# Side-chain swaps in a minibinder against Tn10 TetD

The starting design is an 87-residue helical minibinder against the transposon Tn10 TetD protein from Burkholderiaceae. Every structure and every effect on binding described here comes from computation, with nothing measured at the bench.

Target sequence: MPLWRLRLATAHIEENLGRSVRLEDVARATGLTRMHFAAQFRAATGVRPHAYLLHRRIERAKTLLMRLDATVVEIALEVGFQSQAHFSTVFKRLAGDSPSTWRRRALDQLHG

Starting binder: SLEEDYEKAAGMTDEEREEYLREGIKKALEMEDEEELKEVAAALLIANNILSRVRRDIALAFVRILMEVLTPDLIREMLRDFAKELQ

Computed backbone of the complex, before any changes:
Amino acid sequence: MPLWRLRLATAHIEENLGRSVRLEDVARATGLTRMHFAAQFRAATGVRPHAYLLHRRIERAKTLLMRLDATVVEIALEVGFQSQAHFSTVFKRLAGDSPSTWRRRALDQLHG
Amino acid sequence: SLEEDYEKAAGMTDEEREEYLREGIKKALEMEDEEELKEVAAALLIANNILSRVRRDIALAFVRILMEVLTPDLIREMLRDFAKELQ
């Protein structure tokens, strides 16, 4: 995958984490079919586009969890998940802890 | 504006867009001024997205990203790839 395609694709994903991201739209705008885009994206980044999207959503969620005025359900919706249950499952898989446990641990480390 | 660039390219036929791309890419690849290159490349990306049947909102979003994230060298790489696809 040429670097310009990768830069546009990753920037688009980042700008739209809280919205529905259709990989067909990203592929078409970079001049590729969805299947060619997915294969070339994985070859360049080591991960499939959907997995990349989920990783980026979870990383943004970590930043939002540091804000005490946001609930887990609000953060899940803000970073583009359709339910807290799905968000918590993906978050635990990628971050190692549930969102609530992760928040508590991260805040304790700031004071510790 | 980017919206004006879109309406101009959208008013073309596909044959007109292809010629617009061929001539525009040739001129853009000779440009040294980064702001001029970005302005021309934005218009060319719009035309290419319309040829690829990308929706208006998505096409404009990618142009805004181009203005923020691509270096001149990456813009030239993009334009060369567009030229190859027109062959």
């Amino acid at each position: 995958m040429p670097l310009w395609r990768l830069r546009l694709a990753t920037a688009h994903i980042e700008e739209n984490l809280g919205r529905s991201v259709r990989l067909e739209d990203v592929a078409r705008a970079t001049g590729l079919t969805r299947m060619h885009f997915a294969a070339q994206f994985r070859a360049a980044t080591g991960v499939r586009p959907h997995a990349y999207l989920l990783h980026r959503r979870i990383e943004r969620a970590k930043t939002l969890l540091m804000r005490l005025d946001a609930t887990v359900v609000e953060i899940a919706l803000e970073v583009g998940f359709q339910s807290q249950a799905h968000f918590s499952t993906v978050f635990k898989r990628l971050a190692g802890d549930s969102p609530s446990t992760w928040r508590r641990r991260a805040l304790d480390q700031l004071h510790g | 504006s980017l919206e004006e660039d879109y309406e101009k390219a959208a008013g073309m036929t596909d044959e007109e867009r292809e010629e617009y791309l061929r001539e525009g890419i040739k001129k853009a690849l000779e440009m040294e001024d980064e702001e001029e290159l970005k302005e021309v490349a934005a218009a060319l990306l719009i035309a290419n997205n319309i040829l690829s049947r990308v929706r208006r909102d998505i096409a404009l979003a990618f142009v805004r990203i181009l203005m923020e994230v691509l270096t001149p060298d990456l813009i030239r790489e993009m334009l060369r790839d567009f030229a190859k696809e027109l062959q």

The binder sits mainly on its helices 4 and 5. From helix 4, F62 lies among target L8, H12, V26 and A29, with I65 and V69 alongside at target A11. Loop residue L70 and much of helix 5 surround target W4, and binder E85 forms a salt bridge with target R5. At the other end, binder V54 rests on target R28 and A29, while binder R55 pairs with target D25.

Each variant is built on, and compared with, the best design so far, called the template.

## Helix 4 and the loop that follows

The predicted effect of F62M on binding is favorable. The phenylalanine spans target L8, H12, V26 and A29, whereas the methionine keeps to L8, A11 and H12. The binder shifts, bringing its I50 against target W4 and A29 and lifting its V54 and I58 away. A flexible side chain may permit a better seating, though the movement makes the cause hard to locate. This variant becomes the template.

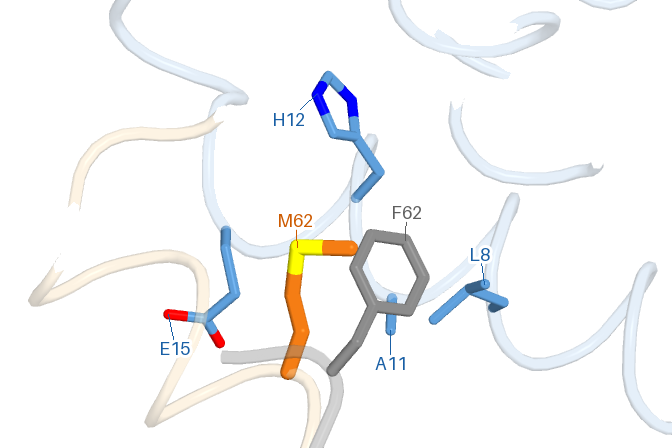
F62M beside target L8, A11, H12 and E15, with the old binder laid onto the new pose, the old side chain gray, the new one orange and target residues blue. Only one of the repeated predictions is pictured each time, with dashes for its possible hydrogen bonds; the text goes by what most predictions agree on, which may be fewer bonds.

Relative to the template, L70F is predicted to bind about the same. The loop leucine touches target W4 and R7, and the larger ring adds L8. The pose moves again: binder M62 reaches target A29, but binder I50 loses its contacts. Gains and losses may cancel, and L70 stays.

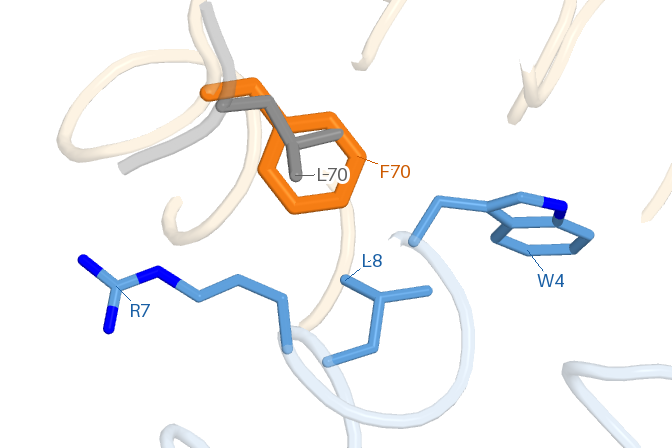
L70F near target W4, R7 and L8, with the old binder laid onto the new pose.

With L66A, the modelled hold on the target tightens. The helix 4 leucine lies against target R7 and L8, while alanine reaches only L8. As the binder resettles, its I50 lets go and its V54, I58 and M62 meet target R28, D25 and A29, respectively. Binder R53 also leaves the like charge of target R28. The benefit may come from this reseating more than from alanine itself. L66A is carried forward.

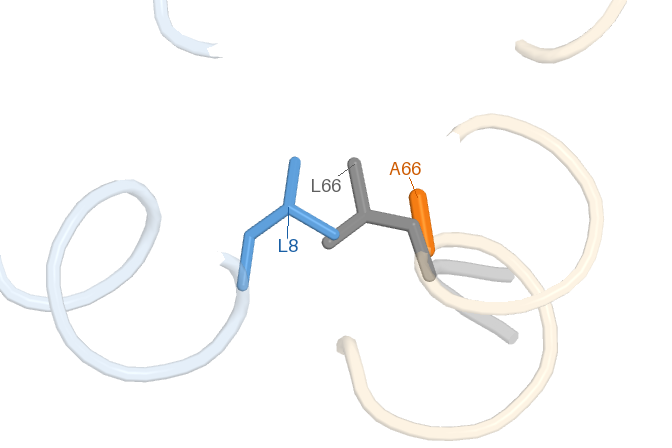
L66A next to target L8, with the old binder laid onto the new pose.

The computed grip of the I65Y, V69D, L74F variant loosens sharply. In the template, I65 and V69 cover the target helix around A11, and L74 rests on target L3 and W4. The variant cannot be placed reliably, so its contacts are unknown. Bulky rings and a carboxylate could all disturb close nonpolar packing, but their effects cannot be separated. The template stands.

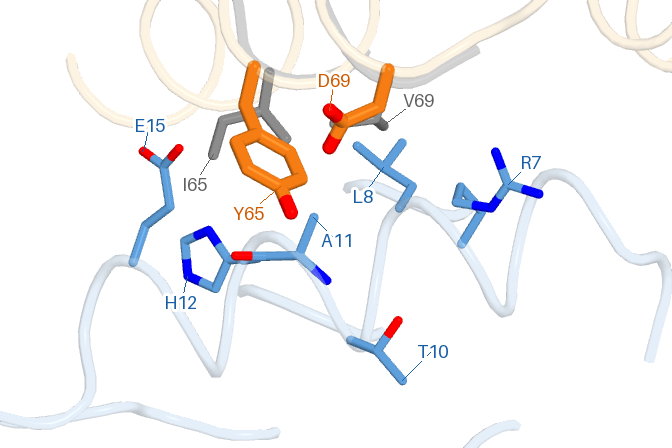
I65Y and V69D near target R7, L8, A11, H12 and E15, with the variant laid onto the earlier pose.

## Helix 3, helix 4 and the binder's body

Together, S52R, M62F and E68R have a favorable predicted effect on binding. On helix 3, serine only grazes target R28, whereas arginine lies against target G31 and hydrogen-bonds to its backbone. The restored F62 adds target V26 to the methionine's contacts. At position 68, a glutamate close to target E15 gives way to an arginine that forms a salt bridge with it. Each change is chemically plausible as a gain, and none is isolated. All three enter the template.

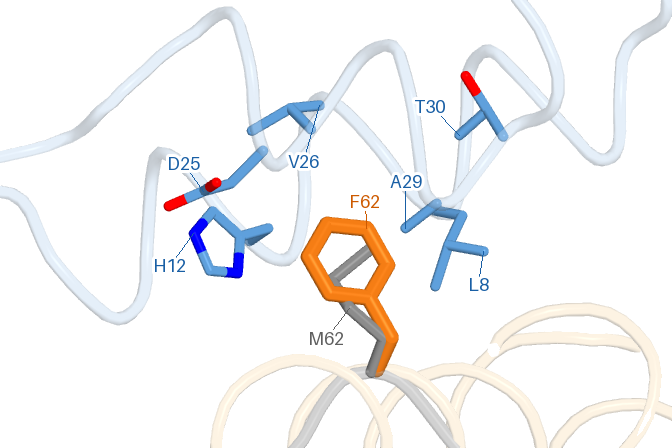
M62F among target L8, H12, V26, A29 and T30.

Compared with that template, the D5A, A43R, A66L variant is expected to bind better. Binder positions 5 and 43, on helices 1 and 3, make no lasting contact with the target before or after. The returning L66 only brushes target L8, while binder F62 gains target T30 and binder L70 gains target L8. The contacts do not reveal which swap helps, and alanine at 66 is evidently not required. All three are kept.

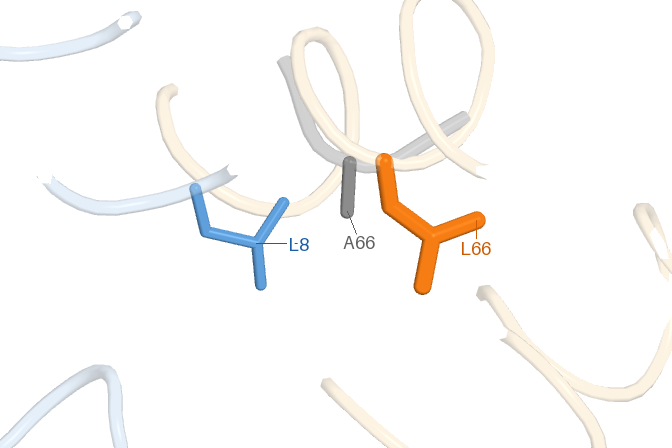
A66L beside target L8.

With V40A, the predicted hold is essentially unchanged. Neither valine nor alanine at this helix 3 position stays in touch with the target, which fits the lack of effect. The template keeps V40.

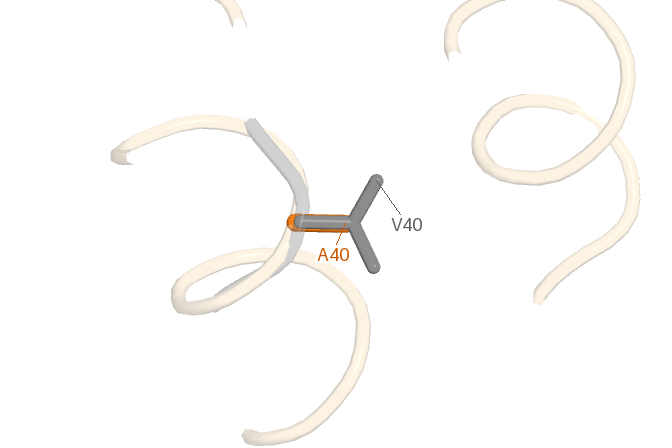
V40A, with no target residue near enough to draw.

## Helix 5 and the loop after helix 3

The modelled grip of the R53E, L74N, M78L variant loosens greatly. In the template, R53 makes a backbone hydrogen bond to target R28, L74 lies on target L3 and R7, and M78 lies on target W4. No dependable pose emerges for the variant. A polar asparagine and a branched leucine may fit poorly where helix 5 meets the target, though the charge reversal in the loop could also contribute. None is kept.

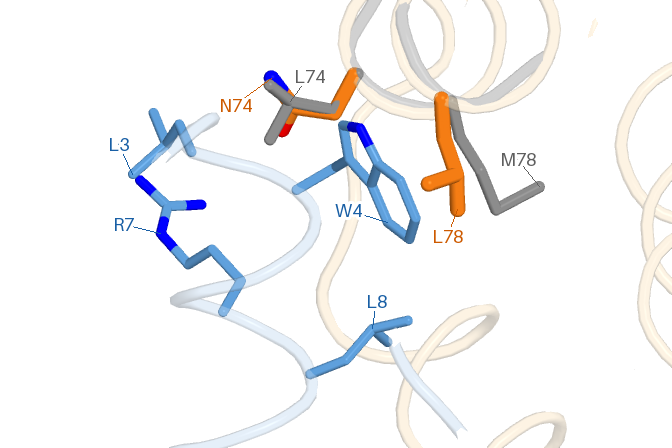
L74N and M78L near target L3, W4, R7 and L8, with the variant laid onto the earlier pose.

For R53K, V54G and R68K together, the computed effect on binding is strongly unfavorable. K68 retains the salt bridge to target E15, but the loop fares differently. Position 53 loses its backbone hydrogen bond to target R28, and glycine gives up the valine's packing on target R28 and A29, leaving both loop residues just skimming R28. Lost packing and a floppier backbone are plausible causes. The template is unchanged.

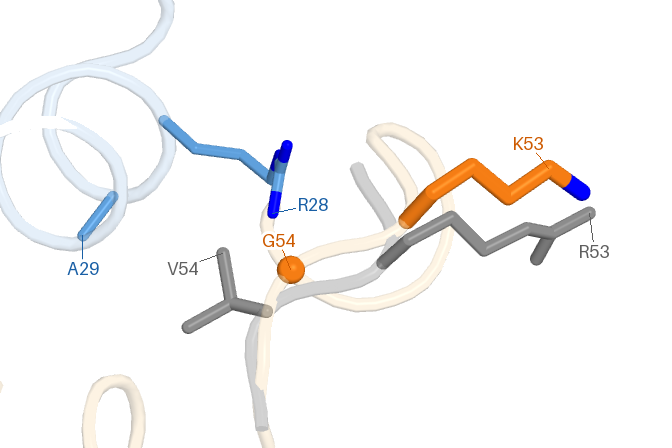
V54G and R53K beside target R28 and A29.

Relative to the template, E85F is predicted to bind far worse. The helix 5 glutamate pairs with target R5, whereas phenylalanine finds no stable partner. A new hydrogen bond from binder E77 to the backbone of target W4 does not make up the difference. Since this swap comes alone, it suggests that the charge pair matters a good deal. E85 stays.

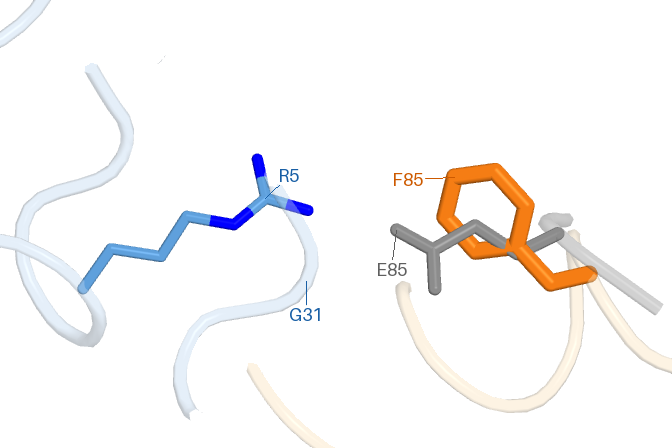
E85F with target R5 and G31.

With D81I, the computed hold stays about the same. Aspartate on helix 5 hydrogen-bonds to target W4, while isoleucine leans on target P2 and W4. Tryptophan offers both a hydrogen-bond donor and a broad nonpolar face, so one kind of contact may substitute for the other. The template retains D81.

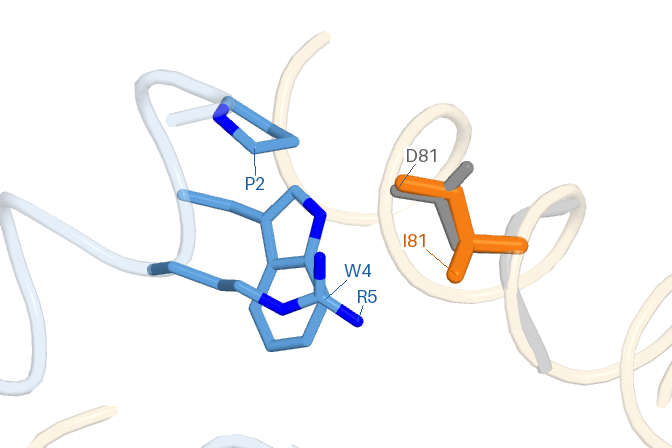
D81I near target P2, W4 and R5.

## Along helices 4 and 5

The predicted grip of the V63A variant tightens. Neither side chain at this helix 4 position has a persistent target contact. The difference appears on helix 3, where binder N49 now rests on target A29 and hydrogen-bonds to its backbone. A smaller residue may let the binder's helices settle differently, although the contacts do not show how. V63A joins the template.

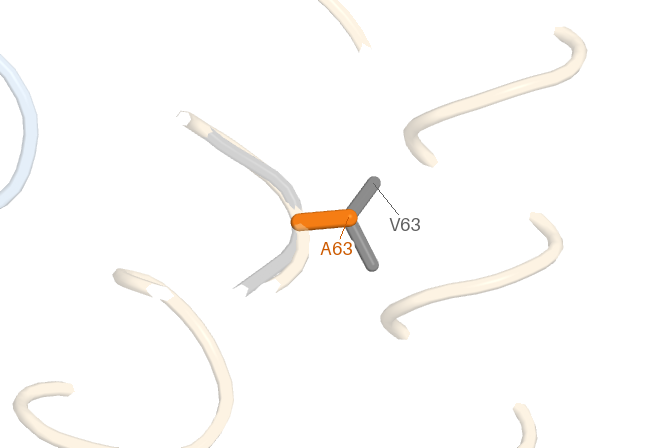
V63A, with no target residue close enough to show.

The modelled effect of L74W on binding is unfavorable. Tryptophan meets target L3 and R7, just as leucine does. Binder E77 gains packing on target W4, but across the interface binder R55 loses its salt bridge with target D25. The large ring may nudge the binder without reaching any new partner of its own. L74 stays.

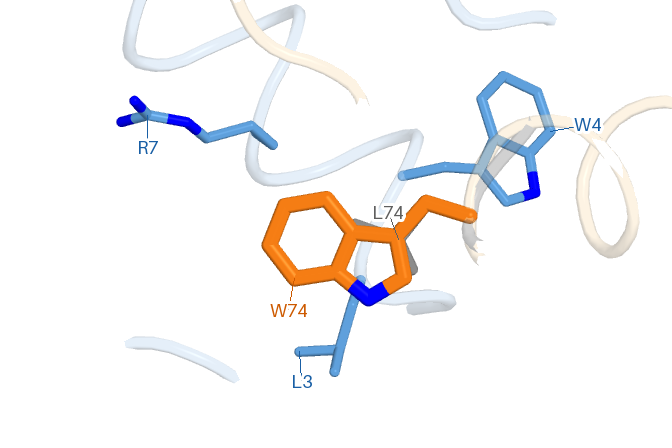
L74W beside target L3, W4 and R7.

Against the template, R68K is expected to bind about equally well. Lysine preserves the salt bridge with target E15, and binder L74 trades target R7 for W4. Either positive side chain seems to serve, which points to the loop swaps as the likelier cause of the earlier loss with R53K, V54G and R68K. The template keeps R68.

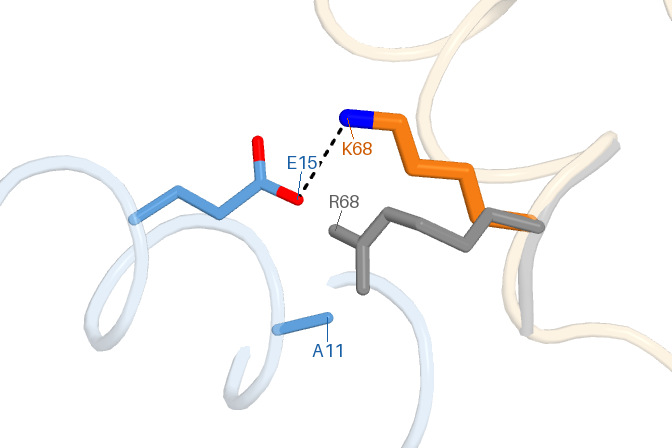
R68K near target A11 and E15.

With A61L, the predicted hold loosens. Alanine on helix 4 scarcely reaches target H12, and leucine presses against it. Although binder E77 picks up target W4, binder I65 loses target E15 and binder L74 loses target R7. The extra bulk may buy a local contact at the expense of the wider fit. A61 remains.

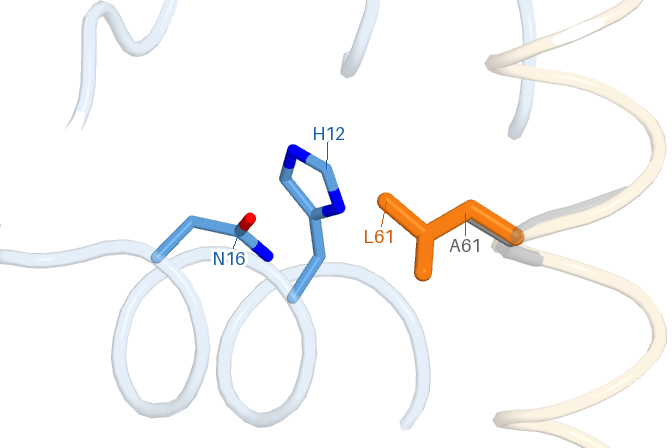
A61L beside target H12 and N16.

The computed grip of the F62V, L66H, L70P variant loosens drastically. In the template, F62 spans target L8, H12, V26, A29 and T30, L66 grazes target L8, and L70 covers target W4, R7 and L8. The variant has no trustworthy placement. Valine shortens the reach, histidine adds polarity and proline restricts the backbone, so any of them could contribute. All are dropped.

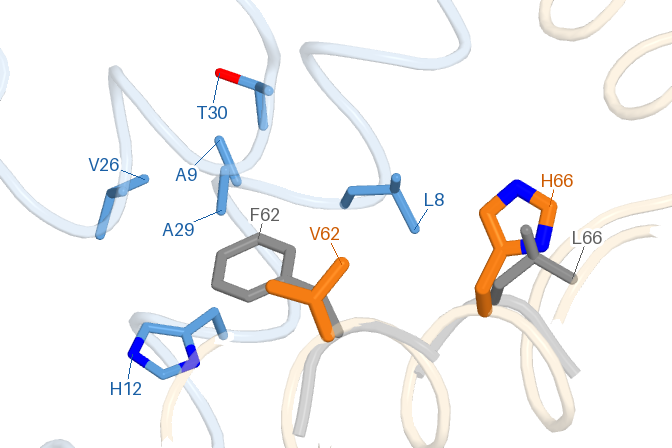
F62V and L66H near target L8, H12, V26, A29 and T30, with the variant laid onto the earlier pose.

## Around target A29, L8 and W4

N49W has a strongly unfavorable predicted effect on binding. Tryptophan still touches target A29 but lacks the asparagine's hydrogen bond to that backbone. Binder R52, V54 and F62 also lose their packing on target G31, A29 and T30, respectively. The site appears to suit a small polar group, with a large ring prying the neighbors away. N49 stays.

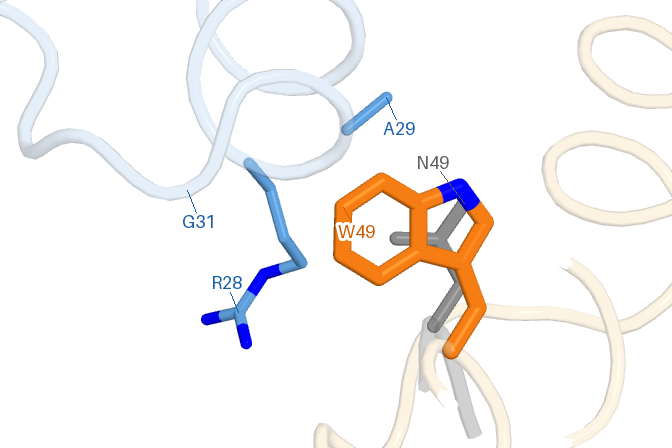
N49W beside target R28, A29 and G31.

Relative to the template, L66M is modelled to bind about the same. Methionine settles on target L8, which leucine only skims, yet the closer contact brings no clear gain. This helix 4 position seems to accept several nonpolar side chains. L66 is retained.

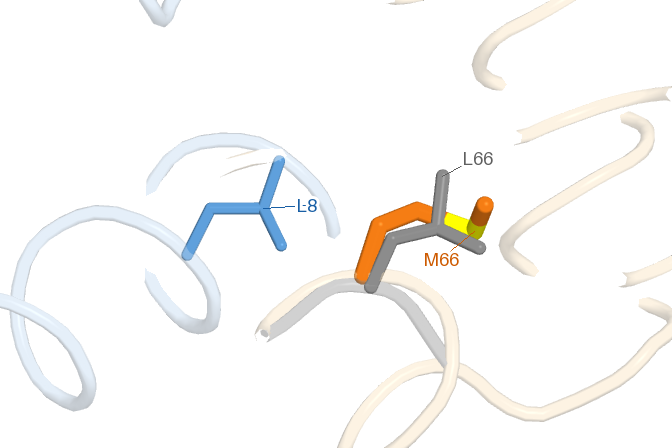
L66M next to target L8.

With M78Y, the expected hold neither tightens nor loosens appreciably. Both side chains lie on target W4. Binder F82 loses its contact with that ring, while binder R52 gains packing on target R28 and a hydrogen bond to the backbone of target A29. These changes may offset each other, and M78 stays.

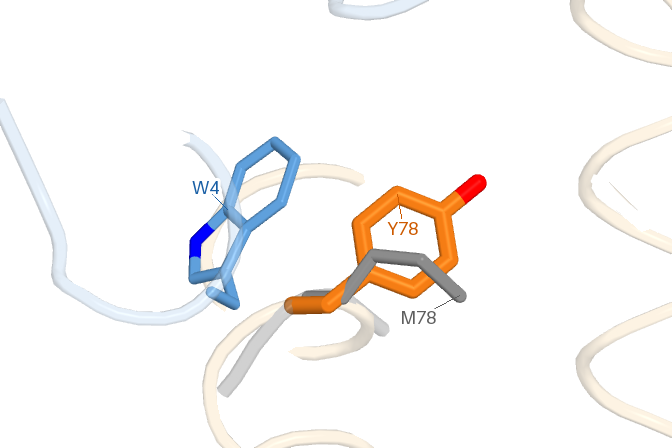
M78Y against target W4.

## The whole interface

The best design overall is the template established by V63A, and it is predicted to bind far better than the start. It carries D5A, A43R, S52R, V63A and E68R, with positions 62 and 66 back at their original residues.

Final binder: SLEEAYEKAAGMTDEEREEYLREGIKKALEMEDEEELKEVAARLLIANNILRRVRRDIALAFARILMRVLTPDLIREMLRDFAKELQ

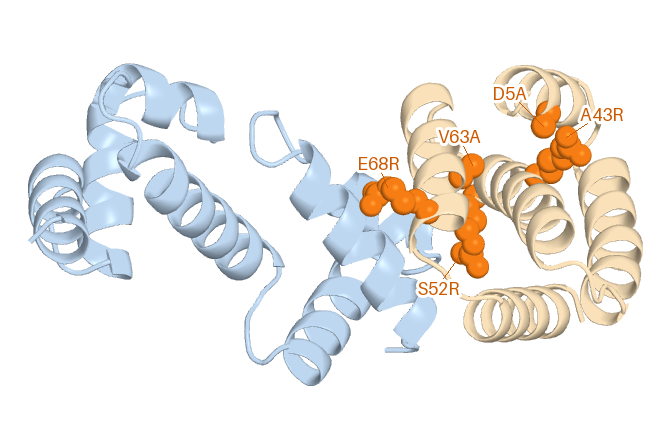
The final complex, with the target pale blue, the binder pale orange and side chains that differ from the start as orange spheres.

The predictions favor a nonpolar center, with binder F62, I65, V69 and L70 covering the target surface around L8 and A11, L74 on target L3 and R7, and M78 and F82 on target W4. Position 62 suits a sizable hydrophobic residue, since methionine and phenylalanine each appear in improved variants. There is latitude nearby: methionine at 66, phenylalanine at 70, tyrosine at 78 and isoleucine at 81 each leave computed binding about level.

Around that center, the predictions favor matched polar partners: an acid at binder 85 for target R5, arginine or lysine at 68 for target E15, and a compact hydrogen-bonding residue at 49 for the backbone of target A29. They also favor keeping the binder's R53, V54 and R55 loop against target D25, R28 and A29, and placing alanine at 63, outside the direct contacts.

The swaps to avoid, by these predictions, are those that add bulk at 49, 61 or 74, or remove the acid at 85. Combinations that put glycine at 54, or bring charge, polarity or proline into the nonpolar center, also fare badly, though no single swap in them can be blamed.